User: The target is a DUF3304 domain-containing protein from Enterobacterales.

Target sequence: MKLSDYPLLVACLTALLLLTACDEPEQWSAGDLEGYNHTLEGINWFEVNDQGPGIIGGNSCCIGLPNKWRPGLKAHVVWEVDPAPYAEFPSYKSGKFGEAYARHAANYKRYSRTVDIPNYGDEKCGLTVHFLPCHQVKVTASCFTFQHPDYPVKEPFQQKEPAVCPK

Starting minibinder: MKLIKRFEQDGDKFSVYEGYLGFDGLYRLFIKSDDGLEFYDYYIDEDGDYVFVDVDEEIAEYLKKILREQ

Expert: All structures and binding effects here are computed rather than measured, so they may be mistaken.

User: What does F30I/F39N do to the binder?

Expert: Computed binding goes down sharply. Binder Phe30 and Phe39, on neighboring strands, both lie against the target's Trp45, and Phe30 also meets its Pro53. The mutant has no reliable placement on the target. Losing both rings probably leaves the tryptophan poorly covered, though the two effects cannot be separated.

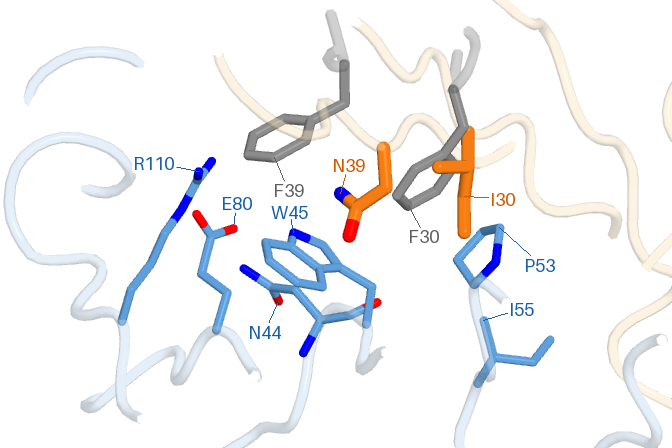
F30I/F39N near target Trp45 and Pro53, with old side chains in gray, new ones in orange and target residues in blue. Each close-up shows one of several predicted models, with close polar atoms joined by dashes; the discussion ignores those that don't recur across predictions.

User: What about F23V?

Expert: It is predicted to be damaging. From a binder loop, Phe23 reaches target Pro85, Phe89 and His104, whereas the smaller valine keeps only Phe89. That reduced coverage may outweigh a new salt bridge between binder Glu46 and target Lys93.

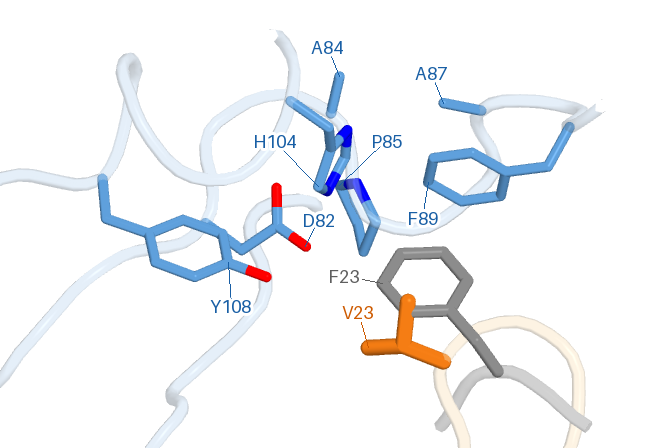
F23V beside target Pro85, Phe89 and His104.

User: And the pair G22S/F23V?

Expert: This is predicted to be advantageous, and it becomes the working design. Val23 again keeps only target Phe89, while Ser22 brushes target Asn44, Asp82 and Pro85, where glycine made no lasting contact. Binder Tyr20 also gains contact with target Ile55 and a hydrogen bond to the backbone of Ile56. Since F23V alone does harm, the serine makes the difference, perhaps by steadying the loop.

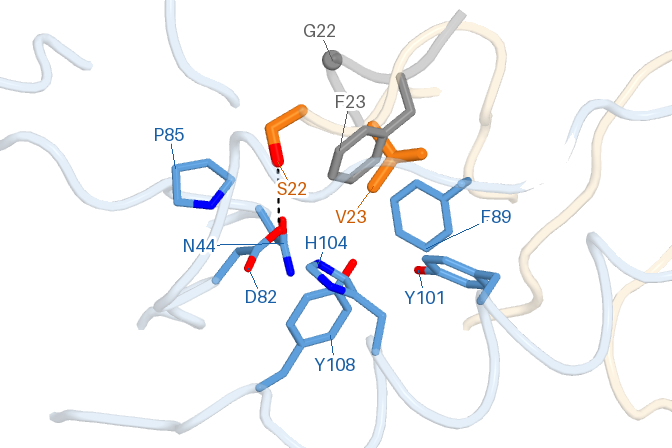
G22S/F23V with target Asn44, Asp82, Pro85 and Phe89.

User: How does L26F/L37D compare with that?

Expert: Computed binding falls steeply. Binder Leu26, in a loop, rests against the target's helical Phe97 and Tyr101, while Leu37 sits on a strand by target Trp45. No trustworthy complex emerges for the mutant. Phenylalanine may crowd the first site, and aspartate brings a negative charge near target Glu47 at the second. Either could be responsible.

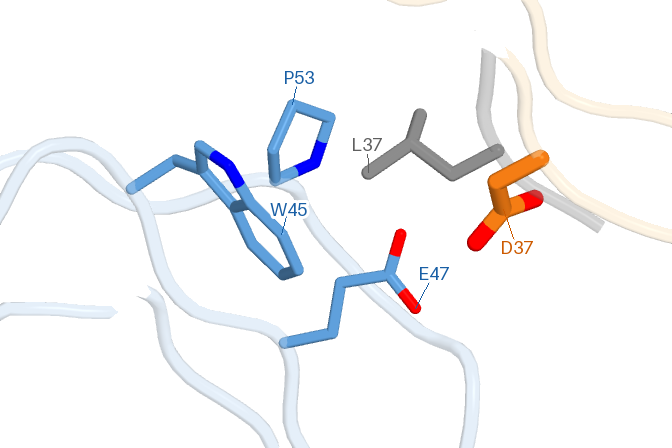
The L37D replacement beside target Trp45, Glu47 and Pro53.

User: What happens with F39Y?

Expert: Computed binding goes down. Tyrosine keeps the phenylalanine's contact with target Trp45 and adds a hydrogen bond to target Glu80, but binder Met1 and Tyr20 lose contact with target Gly54 and Ile55, respectively. The new bond may not repay the cost of taking polar groups out of water.

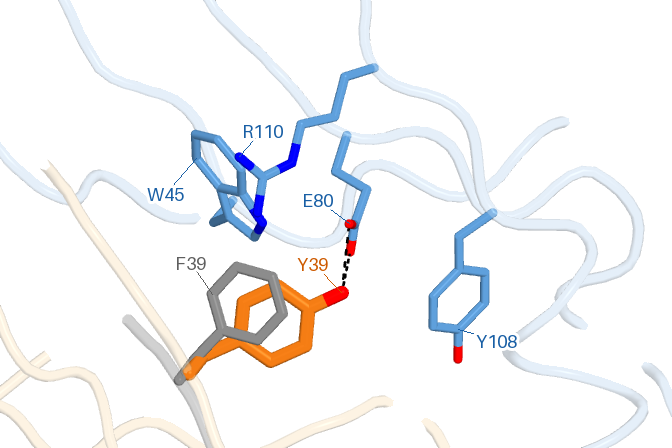
F39Y with target Trp45, Glu80 and Arg110.

User: And G19I?

Expert: It is predicted to be strongly advantageous and joins the working design. Gly19, on the binder's second strand, has no stable contact, while isoleucine lies against target Trp45. Binder Ser22 now hydrogen-bonds to target Asn44, although Tyr20 gives up its contacts with target Ile55 and Ile56. Isoleucine probably fills a gap beside the tryptophan, and its branched side chain also suits a strand much better than glycine does.

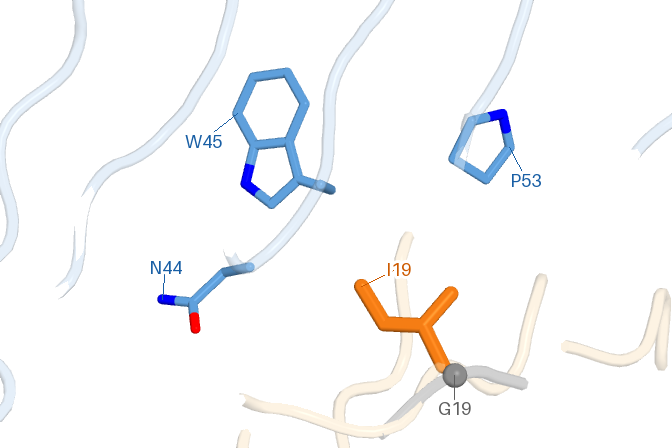
G19I near target Asn44, Trp45 and Pro53.

User: What is the effect of L21M?

Expert: A large drop in computed binding. Leu21, in the binder's loop, nestles against target Asn44, and with methionine the binding arrangement becomes uncertain. Both are hydrophobic, so leucine's particular branched shape may be what matters.

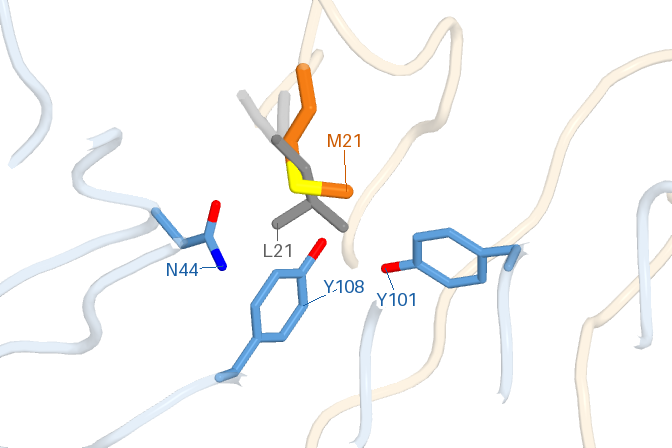
L21M laid onto the earlier pose, near target Asn44, Tyr101 and Tyr108.

User: How does S22G/V23N fare?

Expert: It is predicted to be severely damaging. In the working design, Ser22 hydrogen-bonds to target Asn44 and touches Asp82, while Val23 now meets target Phe89, Tyr101 and His104. Glycine holds no contact, and asparagine only grazes target Tyr92. The binder shifts, parting Ile19 from target Trp45 and breaking the salt bridge from its Arg28 to target Glu80. A floppier, more polar loop may position the binder less well.

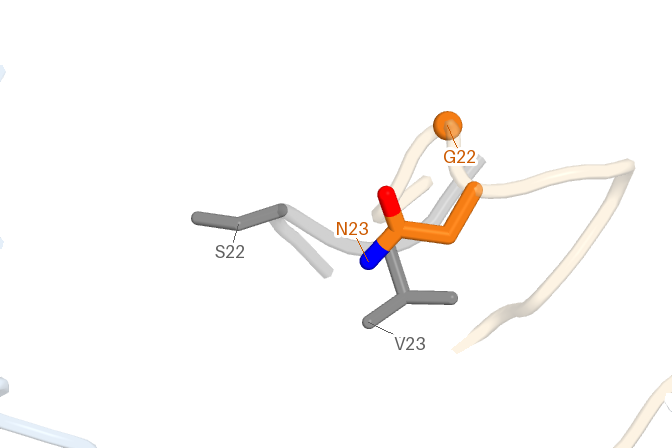
S22G/V23N, with the old binder laid onto the new pose and no target residue close enough to draw.

User: What about L26I?

Expert: Computed binding goes down heavily. Binder Leu26 fits against target Phe97 and Tyr101, but the mutant cannot be placed with confidence. Isoleucine is the same size and branches nearer the backbone, which might matter in this setting, though the contacts do not explain so large a loss.

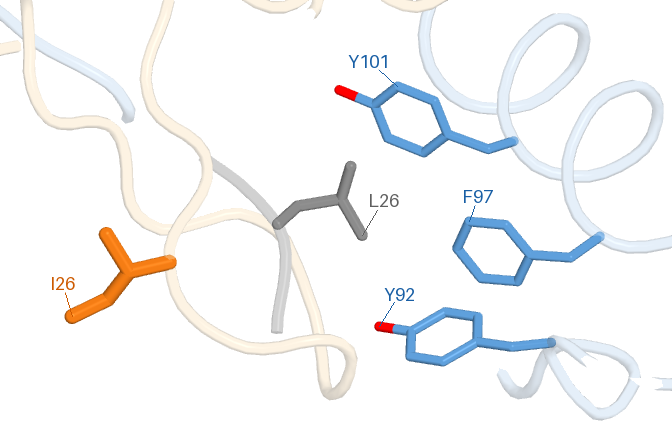
L26I laid onto the earlier pose, beside target Tyr92, Phe97 and Tyr101.

User: And Y17F/Y43N?

Expert: The pair is predicted to be very damaging. Binder Tyr17 touches target Pro53, and binder Tyr43 lies against target Tyr92 and Phe97. The mutant's position is unresolved. Y17F removes only a hydroxyl, whereas Y43N removes a ring from an aromatic cluster, so the latter is the likelier cause, but neither is isolated.

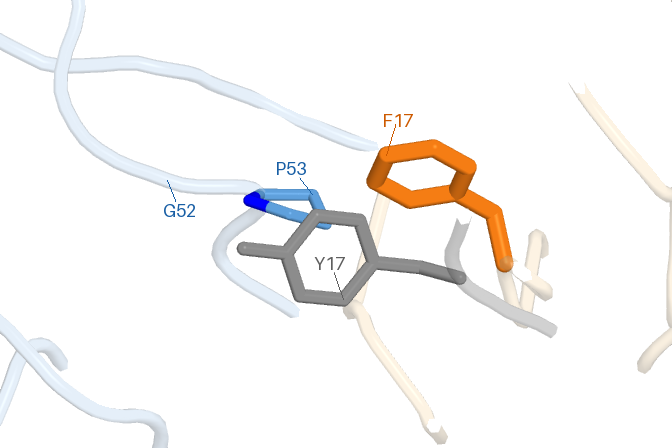
Y17F laid onto the earlier pose, near target Gly52 and Pro53.

User: What does Y20V/L26K give?

Expert: Much weaker computed binding. Binder Tyr20 only skims target Asn44 in the working design, while Leu26 supplies nonpolar surface to target Phe97 and Tyr101. No dependable pose remains. Burying lysine's charge there could be costly, though the valine may contribute too.

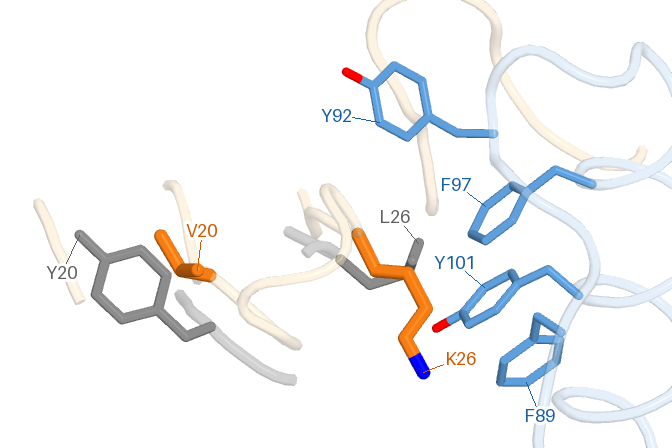
Y20V/L26K, with target Tyr92, Phe97 and Tyr101.

User: What about D24E/D41Q?

Expert: Computed binding drops substantially. The binder's Asp24 makes a backbone hydrogen bond with target Tyr92, and its Asp41 touches and hydrogen-bonds to target Tyr101. The mutant finds no convincing fit. Both replacements lengthen the side chain and glutamine also removes a charge, so either may upset the geometry.

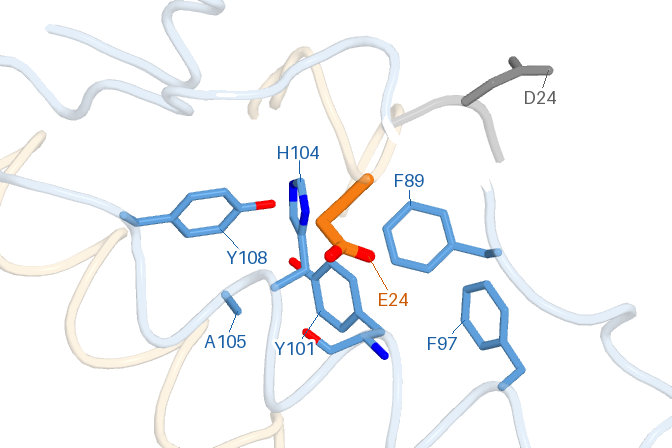
D24E laid onto the earlier pose, near target Phe89, Tyr101 and His104.

User: And I19T/L26Y?

Expert: This mutant is predicted to be highly damaging. Binder Ile19 covers target Trp45 and Leu26 meets target Phe97 and Tyr101, but after the replacements the pose is in doubt. Threonine offers less nonpolar surface and tyrosine adds considerable bulk, so both patches may suffer.

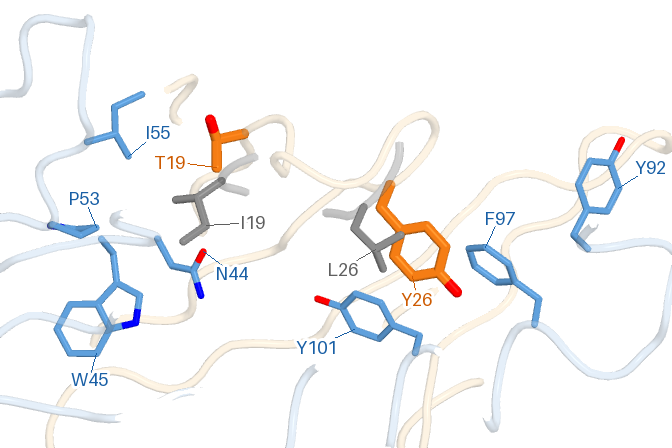
I19T/L26Y with target Trp45, Phe97 and Tyr101.

User: How does F30R come out?

Expert: Computed binding goes far down. Binder Phe30 spans target Trp45, Glu47 and Pro53, and the arginine mutant has no credible docking position. Arginine could in principle pair with the glutamate, but the tryptophan and proline apparently favor a nonpolar ring.

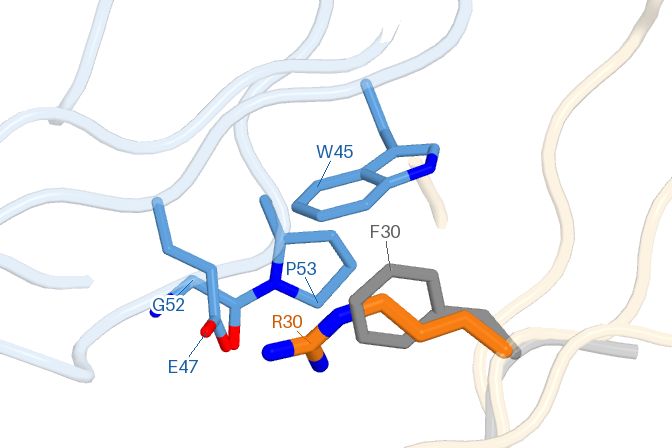
F30R laid onto the earlier pose, among target Trp45, Glu47 and Pro53.

User: What does L26I/I59M do?

Expert: It is predicted to be advantageous, and both replacements enter the working design. Ile26 meets target Phe97 and Tyr101 just as leucine does, and binder Val53 trades target Gly98 for Ala102. Position 59, in the binder's helix, has no steady target contact as either residue. Because L26I alone is so harmful, Met59 makes the difference, possibly through the binder's internal packing. The contacts do not explain the reversal.

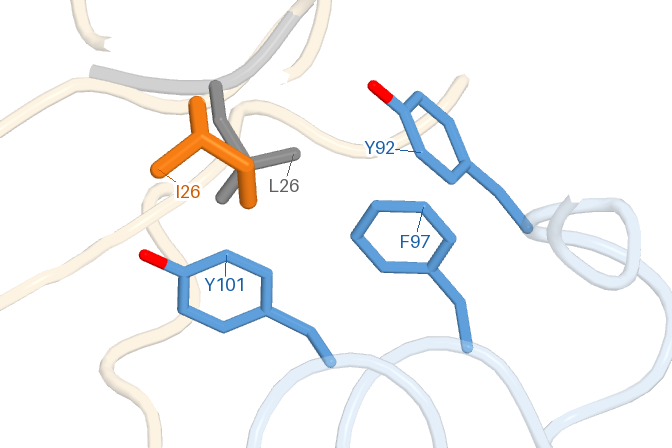
The L26I replacement with target Tyr92, Phe97 and Tyr101.

User: What about Y43H?

Expert: The prediction is strongly damaging. Tyr43, on the binder's fourth strand, leans on target Tyr92 and Phe97, and with histidine no well-defined complex appears. A smaller, more polar ring probably covers these aromatics poorly, which would also fit the result for Y17F/Y43N.

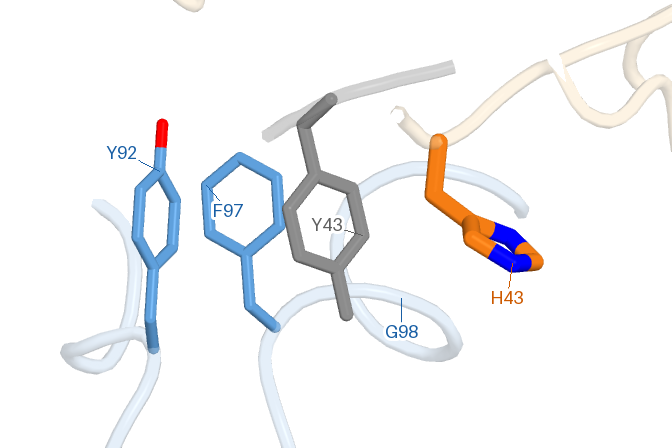
Y43H laid onto the earlier pose, near target Tyr92, Phe97 and Gly98.

User: And K32M?

Expert: Computed binding goes down markedly. Lys32, on the binder's third strand, forms a salt bridge with target Glu47 and hydrogen-bonds to the backbone of target Asp50 and Gly52. The mutant lacks a reliable pose. Methionine has similar reach but cannot make these bonds, which suggests that the charged tip is essential.

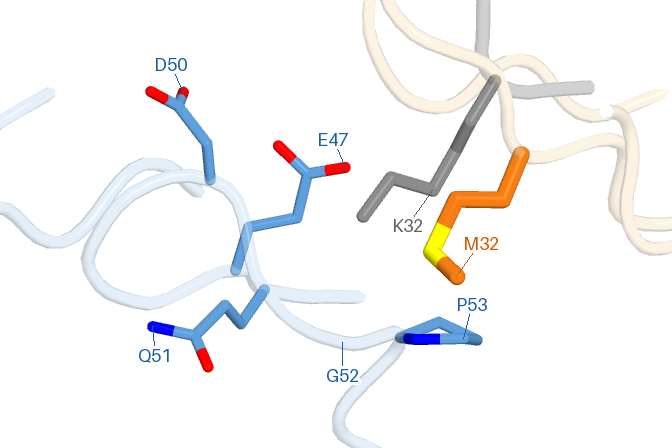
K32M with target Glu47, Asp50 and Gly52.

User: What happens with L21S?

Expert: It is predicted to be very damaging. Binder Leu21 sits against target Asn44, and the serine mutant's placement is uncertain. Serine might seem a natural partner for asparagine, but it probably leaves space unfilled. Together with L21M, this points to a need for leucine's size and shape.

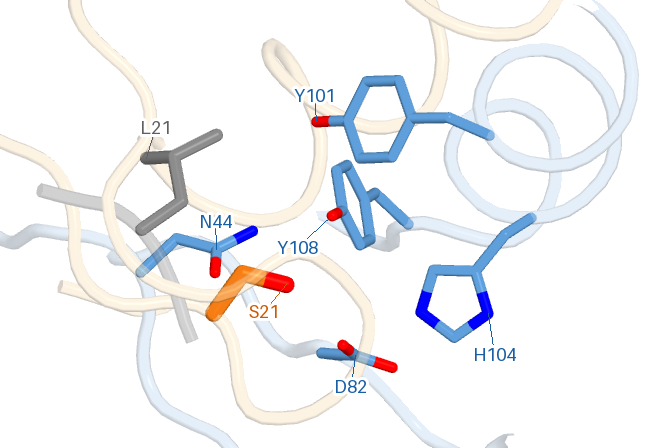
L21S laid onto the earlier pose, near target Asn44, Asp82 and Tyr108.

User: Which design is best overall?

Expert: The one carrying G19I/G22S/F23V/L26I/I59M. Its predicted binding is far better than that of the start, and its interface is modelled with confidence.

Its sequence is: MKLIKRFEQDGDKFSVYEIYLSVDGIYRLFIKSDDGLEFYDYYIDEDGDYVFVDVDEEMAEYLKKILREQ

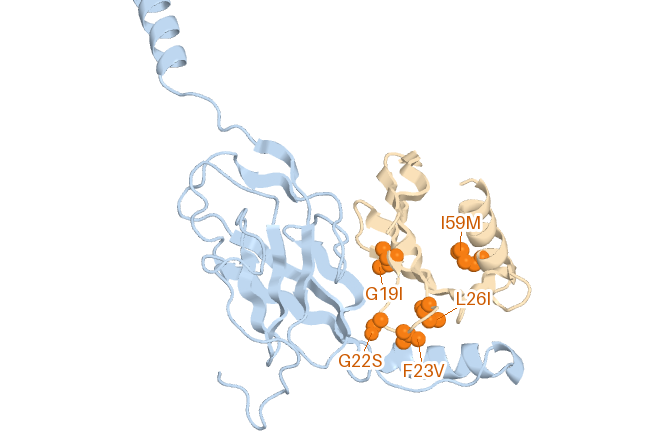
The final complex, with the target in pale blue, the binder in pale orange and side chains that differ from the start as orange spheres.

User: What does this target want from a binder?

Expert: The predictions favor nonpolar cover on two patches. Around target Trp45 and Pro53, that comes from binder Ile19, Phe30, Leu37 and Phe39, and placing isoleucine at 19 brings the largest gain. At target Tyr92, Phe97 and Tyr101, they favor a large ring at binder position 43 and a medium aliphatic side chain at 26, with isoleucine working only alongside Met59.

In the binder's loop, they favor Leu21 and a hydrogen-bonding Ser22 against target Asn44, followed by a nonpolar residue facing target Phe89. Among the polar contacts, binder Lys32 at target Glu47 has the clearest support. The best model also keeps binder Arg28 at target Glu80 and Asp41 at target Tyr101.

The predictions argue against putting charged or small polar side chains on the nonpolar patches, removing the charge at 32, and assuming that a similar side chain or an extra hydrogen bond is harmless.